# Variants of a minibinder against a DUF2007 protein

The target was a DUF2007 domain-containing protein from Cytophagales, possibly a single domain of it.

Target sequence: MDNWQPVFKDSSPVRVEIVKAILEENDIPAVVLNKQESVYKLHGAYEVLVPKNEFLKAINIVKNEITF

Starting 94-residue minibinder: SGEEEERERRVKAFLELFVFTLVFFIRHHERLRKELLRIFVRVVREHGVSLEKVREYKKIFREAVKKRASGEELEEMLRVFDEFFEKVFAALAQ

Modelled complex:
Amino acid sequence: MDNWQPVFKDSSPVRVEIVKAILEENDIPAVVLNKQESVYKLHGAYEVLVPKNEFLKAINIVKNEITF
Amino acid sequence: SGEEEERERRVKAFLELFVFTLVFFIRHHERLRKELLRIFVRVVREHGVSLEKVREYKKIFREAVKKRASGEELEEMLRVFDEFFEKVFAALAQ
């Protein structure tokens, strides 16, 4: 995990799952991290991370193909 | 037991958030709605949510949407909502 970079940050777990799913459809491995550990709430501080070598491809997809 | 009921409550709340994302944020984005459908069905299956419970939740979620919108916008939201759940039920029947 040493070379994983965030490409998307959001408070909604649903929106980050959508971003992850789209990246995976493009053969980019992606993981969701919730920086707020205790989850009495669904909304948090979520990040979608990708391998460093996929970062430019992933950020282009996020910025150009995914609009909420 | 109490843990099972809390898990069920959390899953219901999570599924409700899918519905709000659908109608308030992405109702005009066909690709994003398609992804949301796939993930929603996966979550239902992974948590073992029965078809009967999904029907119950649909009724509750529909009322929640109606309380938060009005007019032409609400009519469009409910059309998108109903179409989404038709696809959910079709997917769960397979």

The site on the target comprised a helical stretch from P13 to N26, the adjoining S12, loop residues V39, Y40, L42 and H43, and the chain's end from E65 to F68. All structures and binding outcomes here were computed predictions, not measurements.

## Round 1: F25->E

Against the starting design, F25->E was predicted to make a far better binder. In the binder's first helix, phenylalanine had only grazed target R15 and F68, whereas glutamate formed a salt bridge with R15. That charge pairing probably drove the gain, and this variant became the current lead.

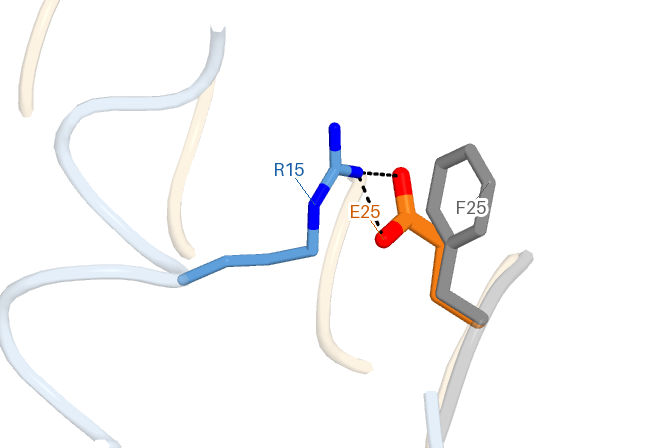
F25->E beside target R15, with the old side chain gray, the new one orange and target residues blue. Here and below, any dashes link polar atoms that lie close in one sampled model; the text goes by what most predictions agree on, which may be fewer bonds.

## Round 2: H29->Y and L36->V

After H29->Y and L36->V, predicted affinity fell below the current lead's. The loop tyrosine rested against target T67, which histidine had only brushed, and valine in the second helix still reached target I18. The shorter valine may have fitted less snugly, but neither edit was tested alone.

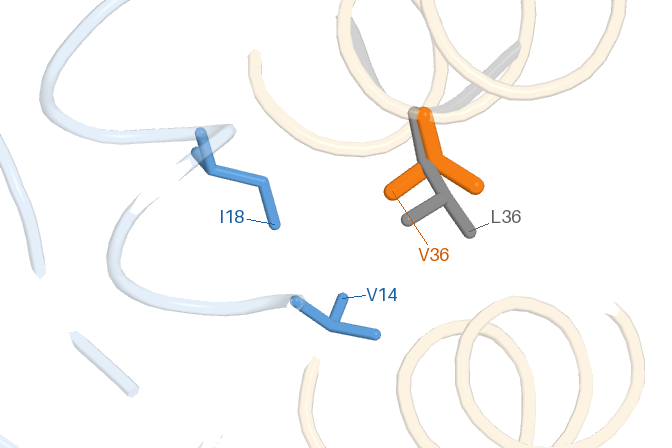
L36->V beside target V14 and I18.

## Round 3: E35->D

With E35->D, modelled binding got much worse. Glutamate had lain against target I22, close to the like charge of target E25. The shorter aspartate apparently kept the repulsion while giving up the packing. Binder L32 also lost contact with target F68.

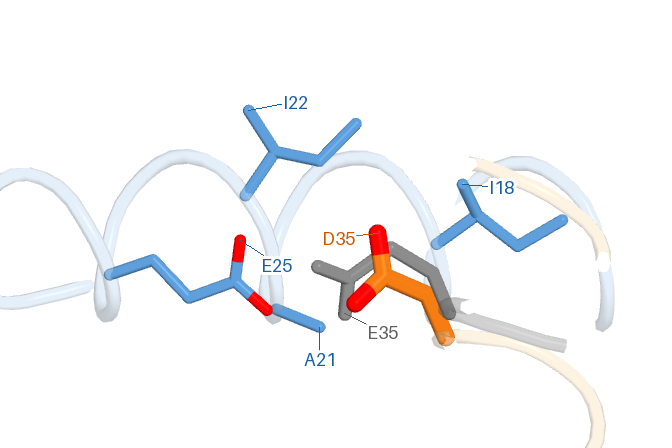
E35->D among target I18, A21, I22 and E25.

## Round 4: L17->E and E25->D

Against the current lead, L17->E with E25->D was predicted to leave binding about unchanged. Binder position 17 traded packing on target P13 and V14 for a hydrogen bond to H43, while aspartate kept the bridge to target R15. The pair was not carried forward.

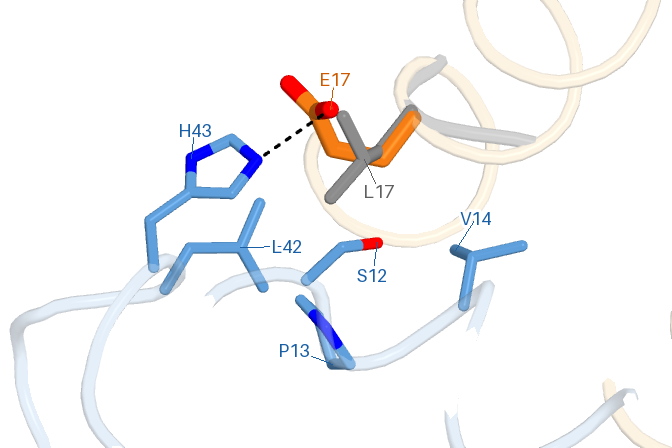
L17->E among target S12, P13, V14, L42 and H43.

## Round 5: E35->A

After E35->A, the binder showed a gain in predicted affinity. Alanine gave up most of the contact with target I22 but removed the negative charge beside target E25, which likely mattered more. Binder R31 also settled against target I22. This variant became the current lead.

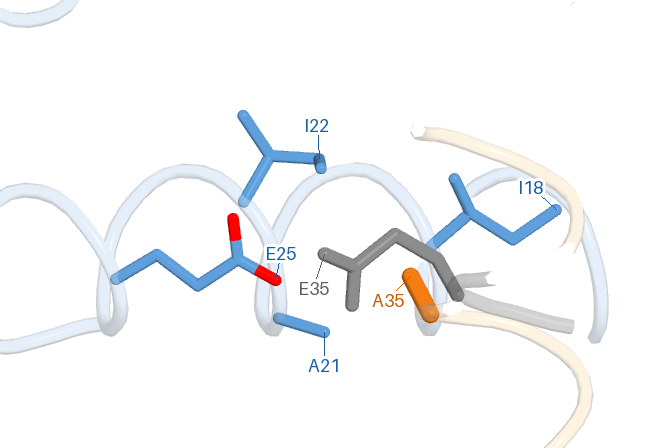
E35->A among target I18, A21, I22 and E25.

## Round 6: R10->N and R31->N

When it came to R10->N and R31->N, computed binding got worse. Binder N10 gained contact with target Y40, but position 31 lost its salt bridges to target E25 and E65 and most of its packing on I22. Those losses were a plausible cause, though not an isolated one.

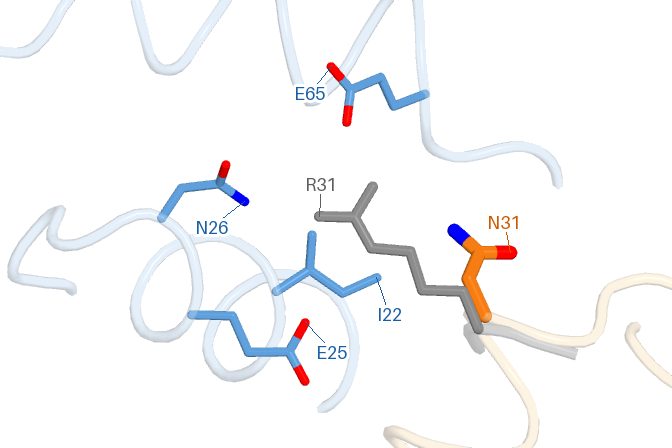
R31->N among target I22, E25, N26 and E65.

## Round 7: T21->M and R42->K

Compared with the current lead, T21->M with R42->K was predicted to give a far poorer binder. Methionine reached beyond target V14 to R15 and I18, while binder L17 lost its packing, perhaps through crowding. Lysine dropped arginine's bridge to target E17 yet stayed near the positive target K20. Either edit could have been responsible.

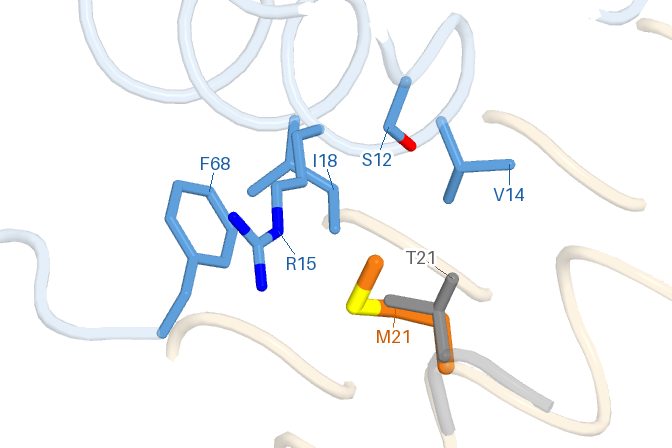
T21->M among target S12, V14, R15, I18 and F68.

## Round 8: L36->Y

After L36->Y, the binder showed a large loss in predicted affinity. Leucine had sat against target I18, but the tyrosine variant could not be placed reliably on the target. The ring was possibly too bulky, though no dependable contacts were available to confirm this.

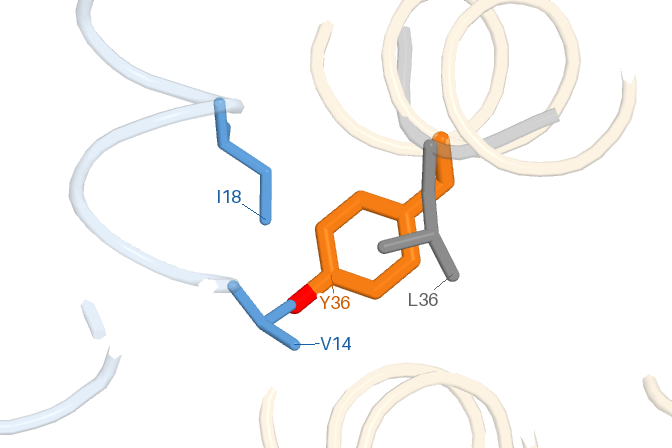
L36->Y beside target V14 and I18.

## Round 9: E6->I

With E6->I, modelled binding stayed about where it was. Neither side chain made lasting contact with the target, suggesting that this early part of the first helix lay outside the interface. The current lead kept E6.

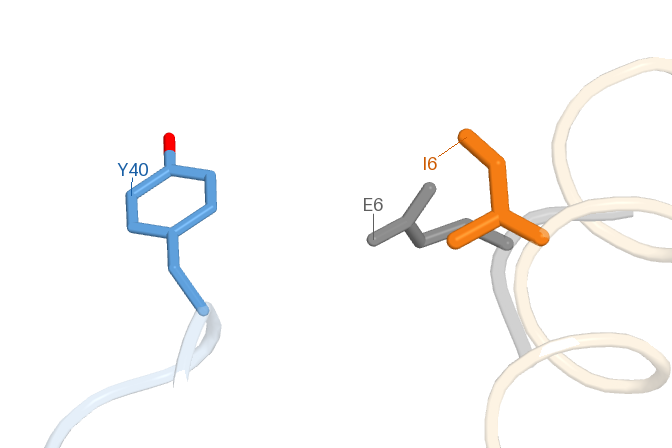
E6->I shown with target Y40.

## Round 10: F18->Y and R38->Q

Against the current lead, F18->Y with R38->Q was predicted to leave a poorer binder. Tyrosine still met target V14 but brought a hydroxyl to a nonpolar contact, and glutamine lost arginine's salt bridge to target E25. The two effects could not be separated.

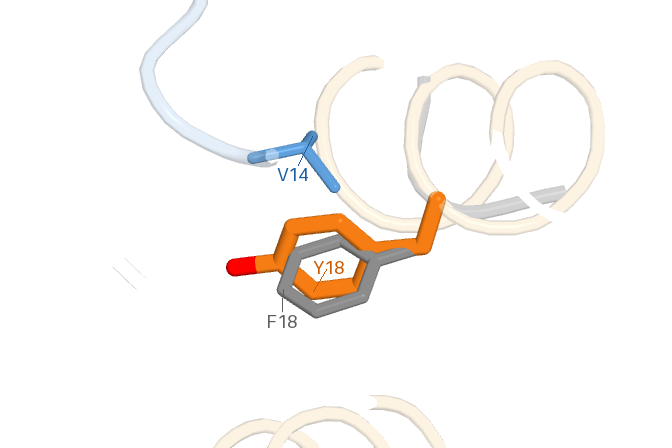
F18->Y beside target V14.

## Round 11: F18->M and H29->S

After F18->M and H29->S, predicted affinity rose. Flexible methionine kept the contact with target V14, while serine lost histidine's faint touch on target E65 and T67. The neighbouring binder H28 now hydrogen-bonded to the backbone of target T67 and leaned on F68. That loop contact may explain the gain, though neither edit could be credited alone. Both entered the current lead.

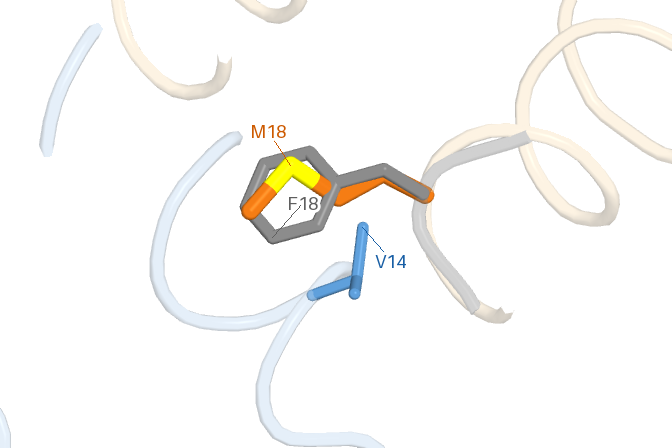
F18->M beside target V14.

## Round 12: L17->F

As for L17->F, computed binding held roughly steady. The ring kept target P13 and V14 and gained S12, but let go of L42 and H43. The trade seemed even, and leucine stayed.

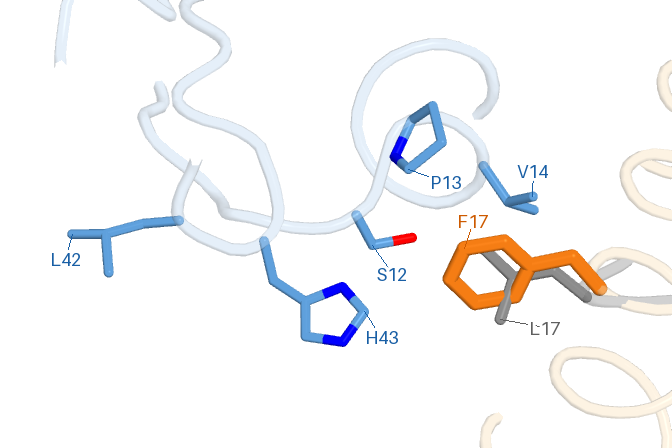
L17->F among target S12, P13, V14, L42 and H43.

## Round 13: M18->R and H28->Y

Relative to the current lead, M18->R with H28->Y was predicted to make a much poorer binder. Arginine kept target V14 and bridged to target E17, but binder F14 came away from target P13 and V14. Tyrosine lost histidine's hold on target T67 and F68. The new bridge apparently could not offset these losses.

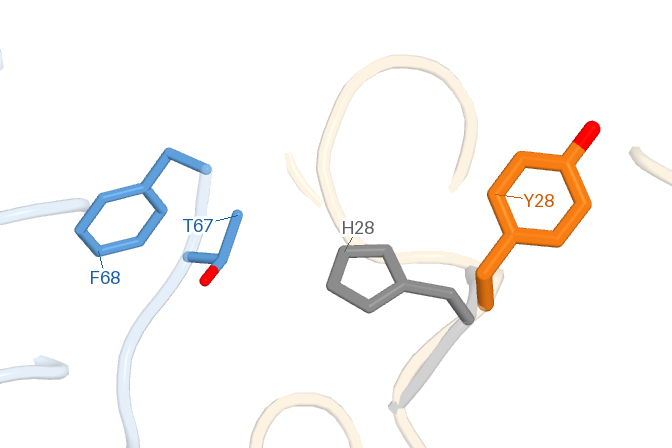
H28->Y beside target T67 and F68.

## Round 14: L32->K

After L32->K, the binder lost predicted affinity. Leucine had nestled against target I22 and I66. Lysine touched target I18 and I66 and hydrogen-bonded to the T67 backbone, while binder H28 lost both T67 and F68. Lysine may have displaced the histidine, besides bringing a charge into a hydrophobic patch.

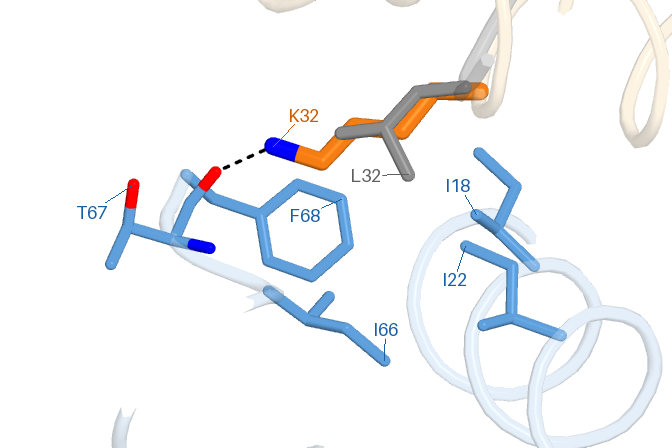
L32->K among target I18, I22, I66, T67 and F68.

## Round 15: L17->D

With L17->D, modelled binding barely moved, and the edit was not kept. Aspartate retained target V14 but lost P13, L42 and H43. Leucine's broad contact therefore seemed to contribute little.

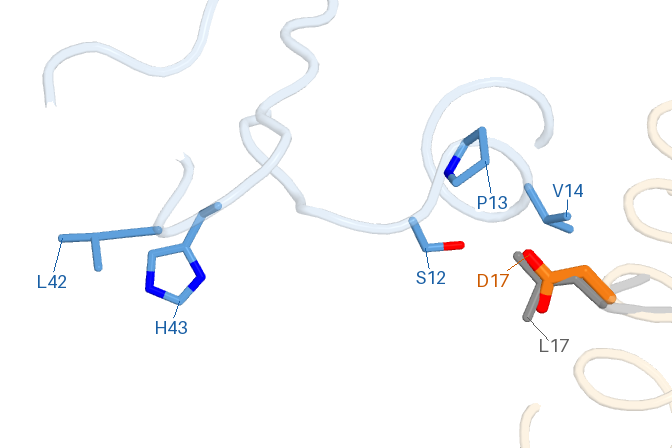
L17->D among target S12, P13, V14, L42 and H43.

## Round 16: R38->H

Against the current lead, R38->H was predicted to leave binding essentially unchanged. By this stage arginine only skimmed target A21 and E25, so histidine's lack of a stable contact probably cost little. Arginine stayed.

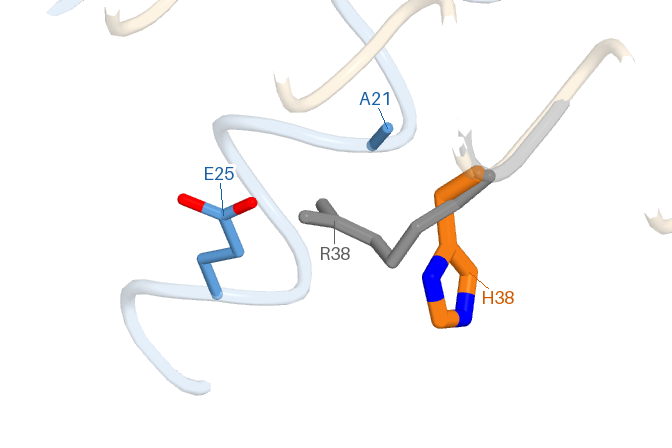
R38->H beside target A21 and E25.

## Round 17: I39->K

After I39->K, predicted affinity dropped. Isoleucine had rested on target E17 and I18. Lysine left I18 and formed a salt bridge with E17, while binder R42 lost its own. The edit seemingly just exchanged bridges at the expense of hydrophobic packing.

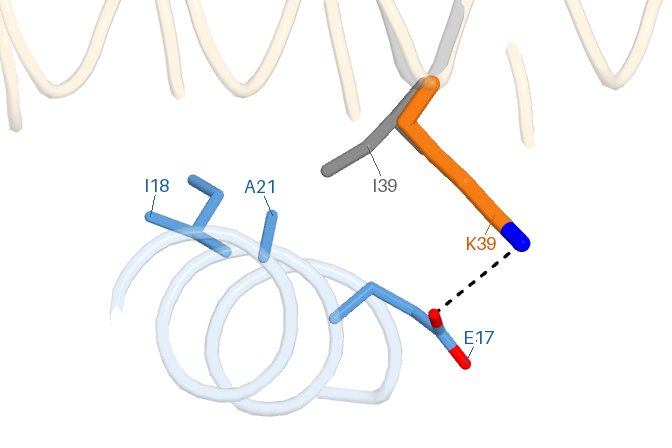
I39->K among target E17, I18 and A21.

## Round 18: R10->Y and R31->Y

When it came to R10->Y and R31->Y, computed binding stayed about level. Binder Y10 met target L42, which binder L17 released. Binder Y31 kept target I22 and replaced arginine's salt bridges with a hydrogen bond to target E65, perhaps preserving what asparagine could not. Neither edit was kept.

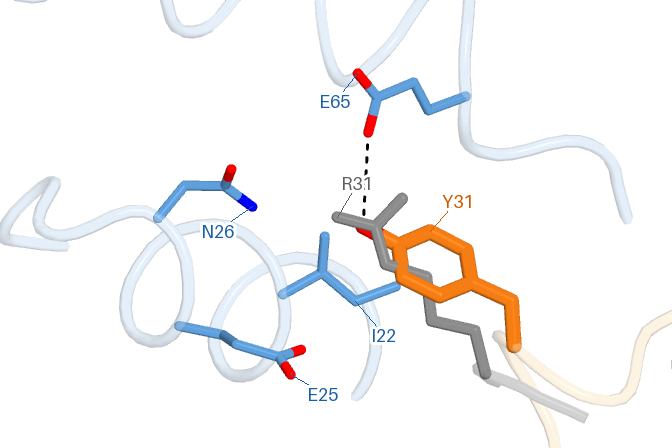
R31->Y among target I22, E25, N26 and E65.

## The final design

The best design carried F18->M, F25->E, H29->S and E35->A. It was predicted to bind far better than the start, with a confidently modelled interface.

Final sequence: SGEEEERERRVKAFLELMVFTLVFEIRHSERLRKALLRIFVRVVREHGVSLEKVREYKKIFREAVKKRASGEELEEMLRVFDEFFEKVFAALAQ

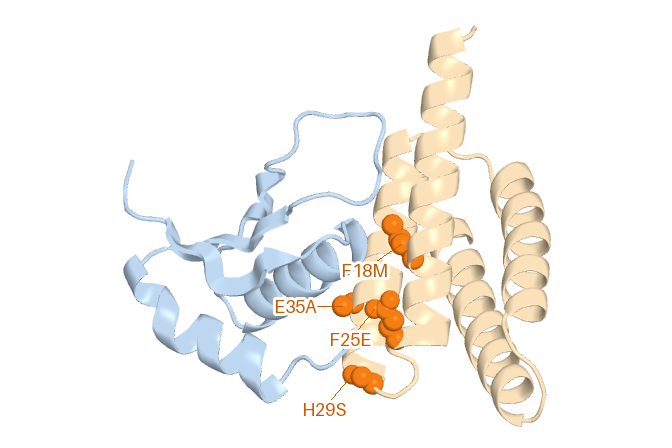
The final complex, with the target pale blue, the binder pale orange and side chains that differ from the start as orange spheres.

## What this target wanted from a binder

The predictions favored nonpolar packing along the target's helix. Binder F14, M18 and T21 gathered at target V14, binder L36 and I39 covered target I18, and binder L32 met target I22 and I66. Medium-sized aliphatic side chains suited positions 32, 36 and 39, where lysine at 32 or 39 and tyrosine at 36 were disfavored.

Around that core, the predictions favored complementary charge: an acid at binder 25 facing target R15, arginine at 42 facing target E17, and a long side chain at 31 reaching target I22 and E65. In the best model, binder H28 held the target's tail at T67 and F68. Binder positions 6, 17 and, in the final background, 38 tolerated change. Position 35 was best small and neutral, and an acid there, beside target E25, was a choice to avoid.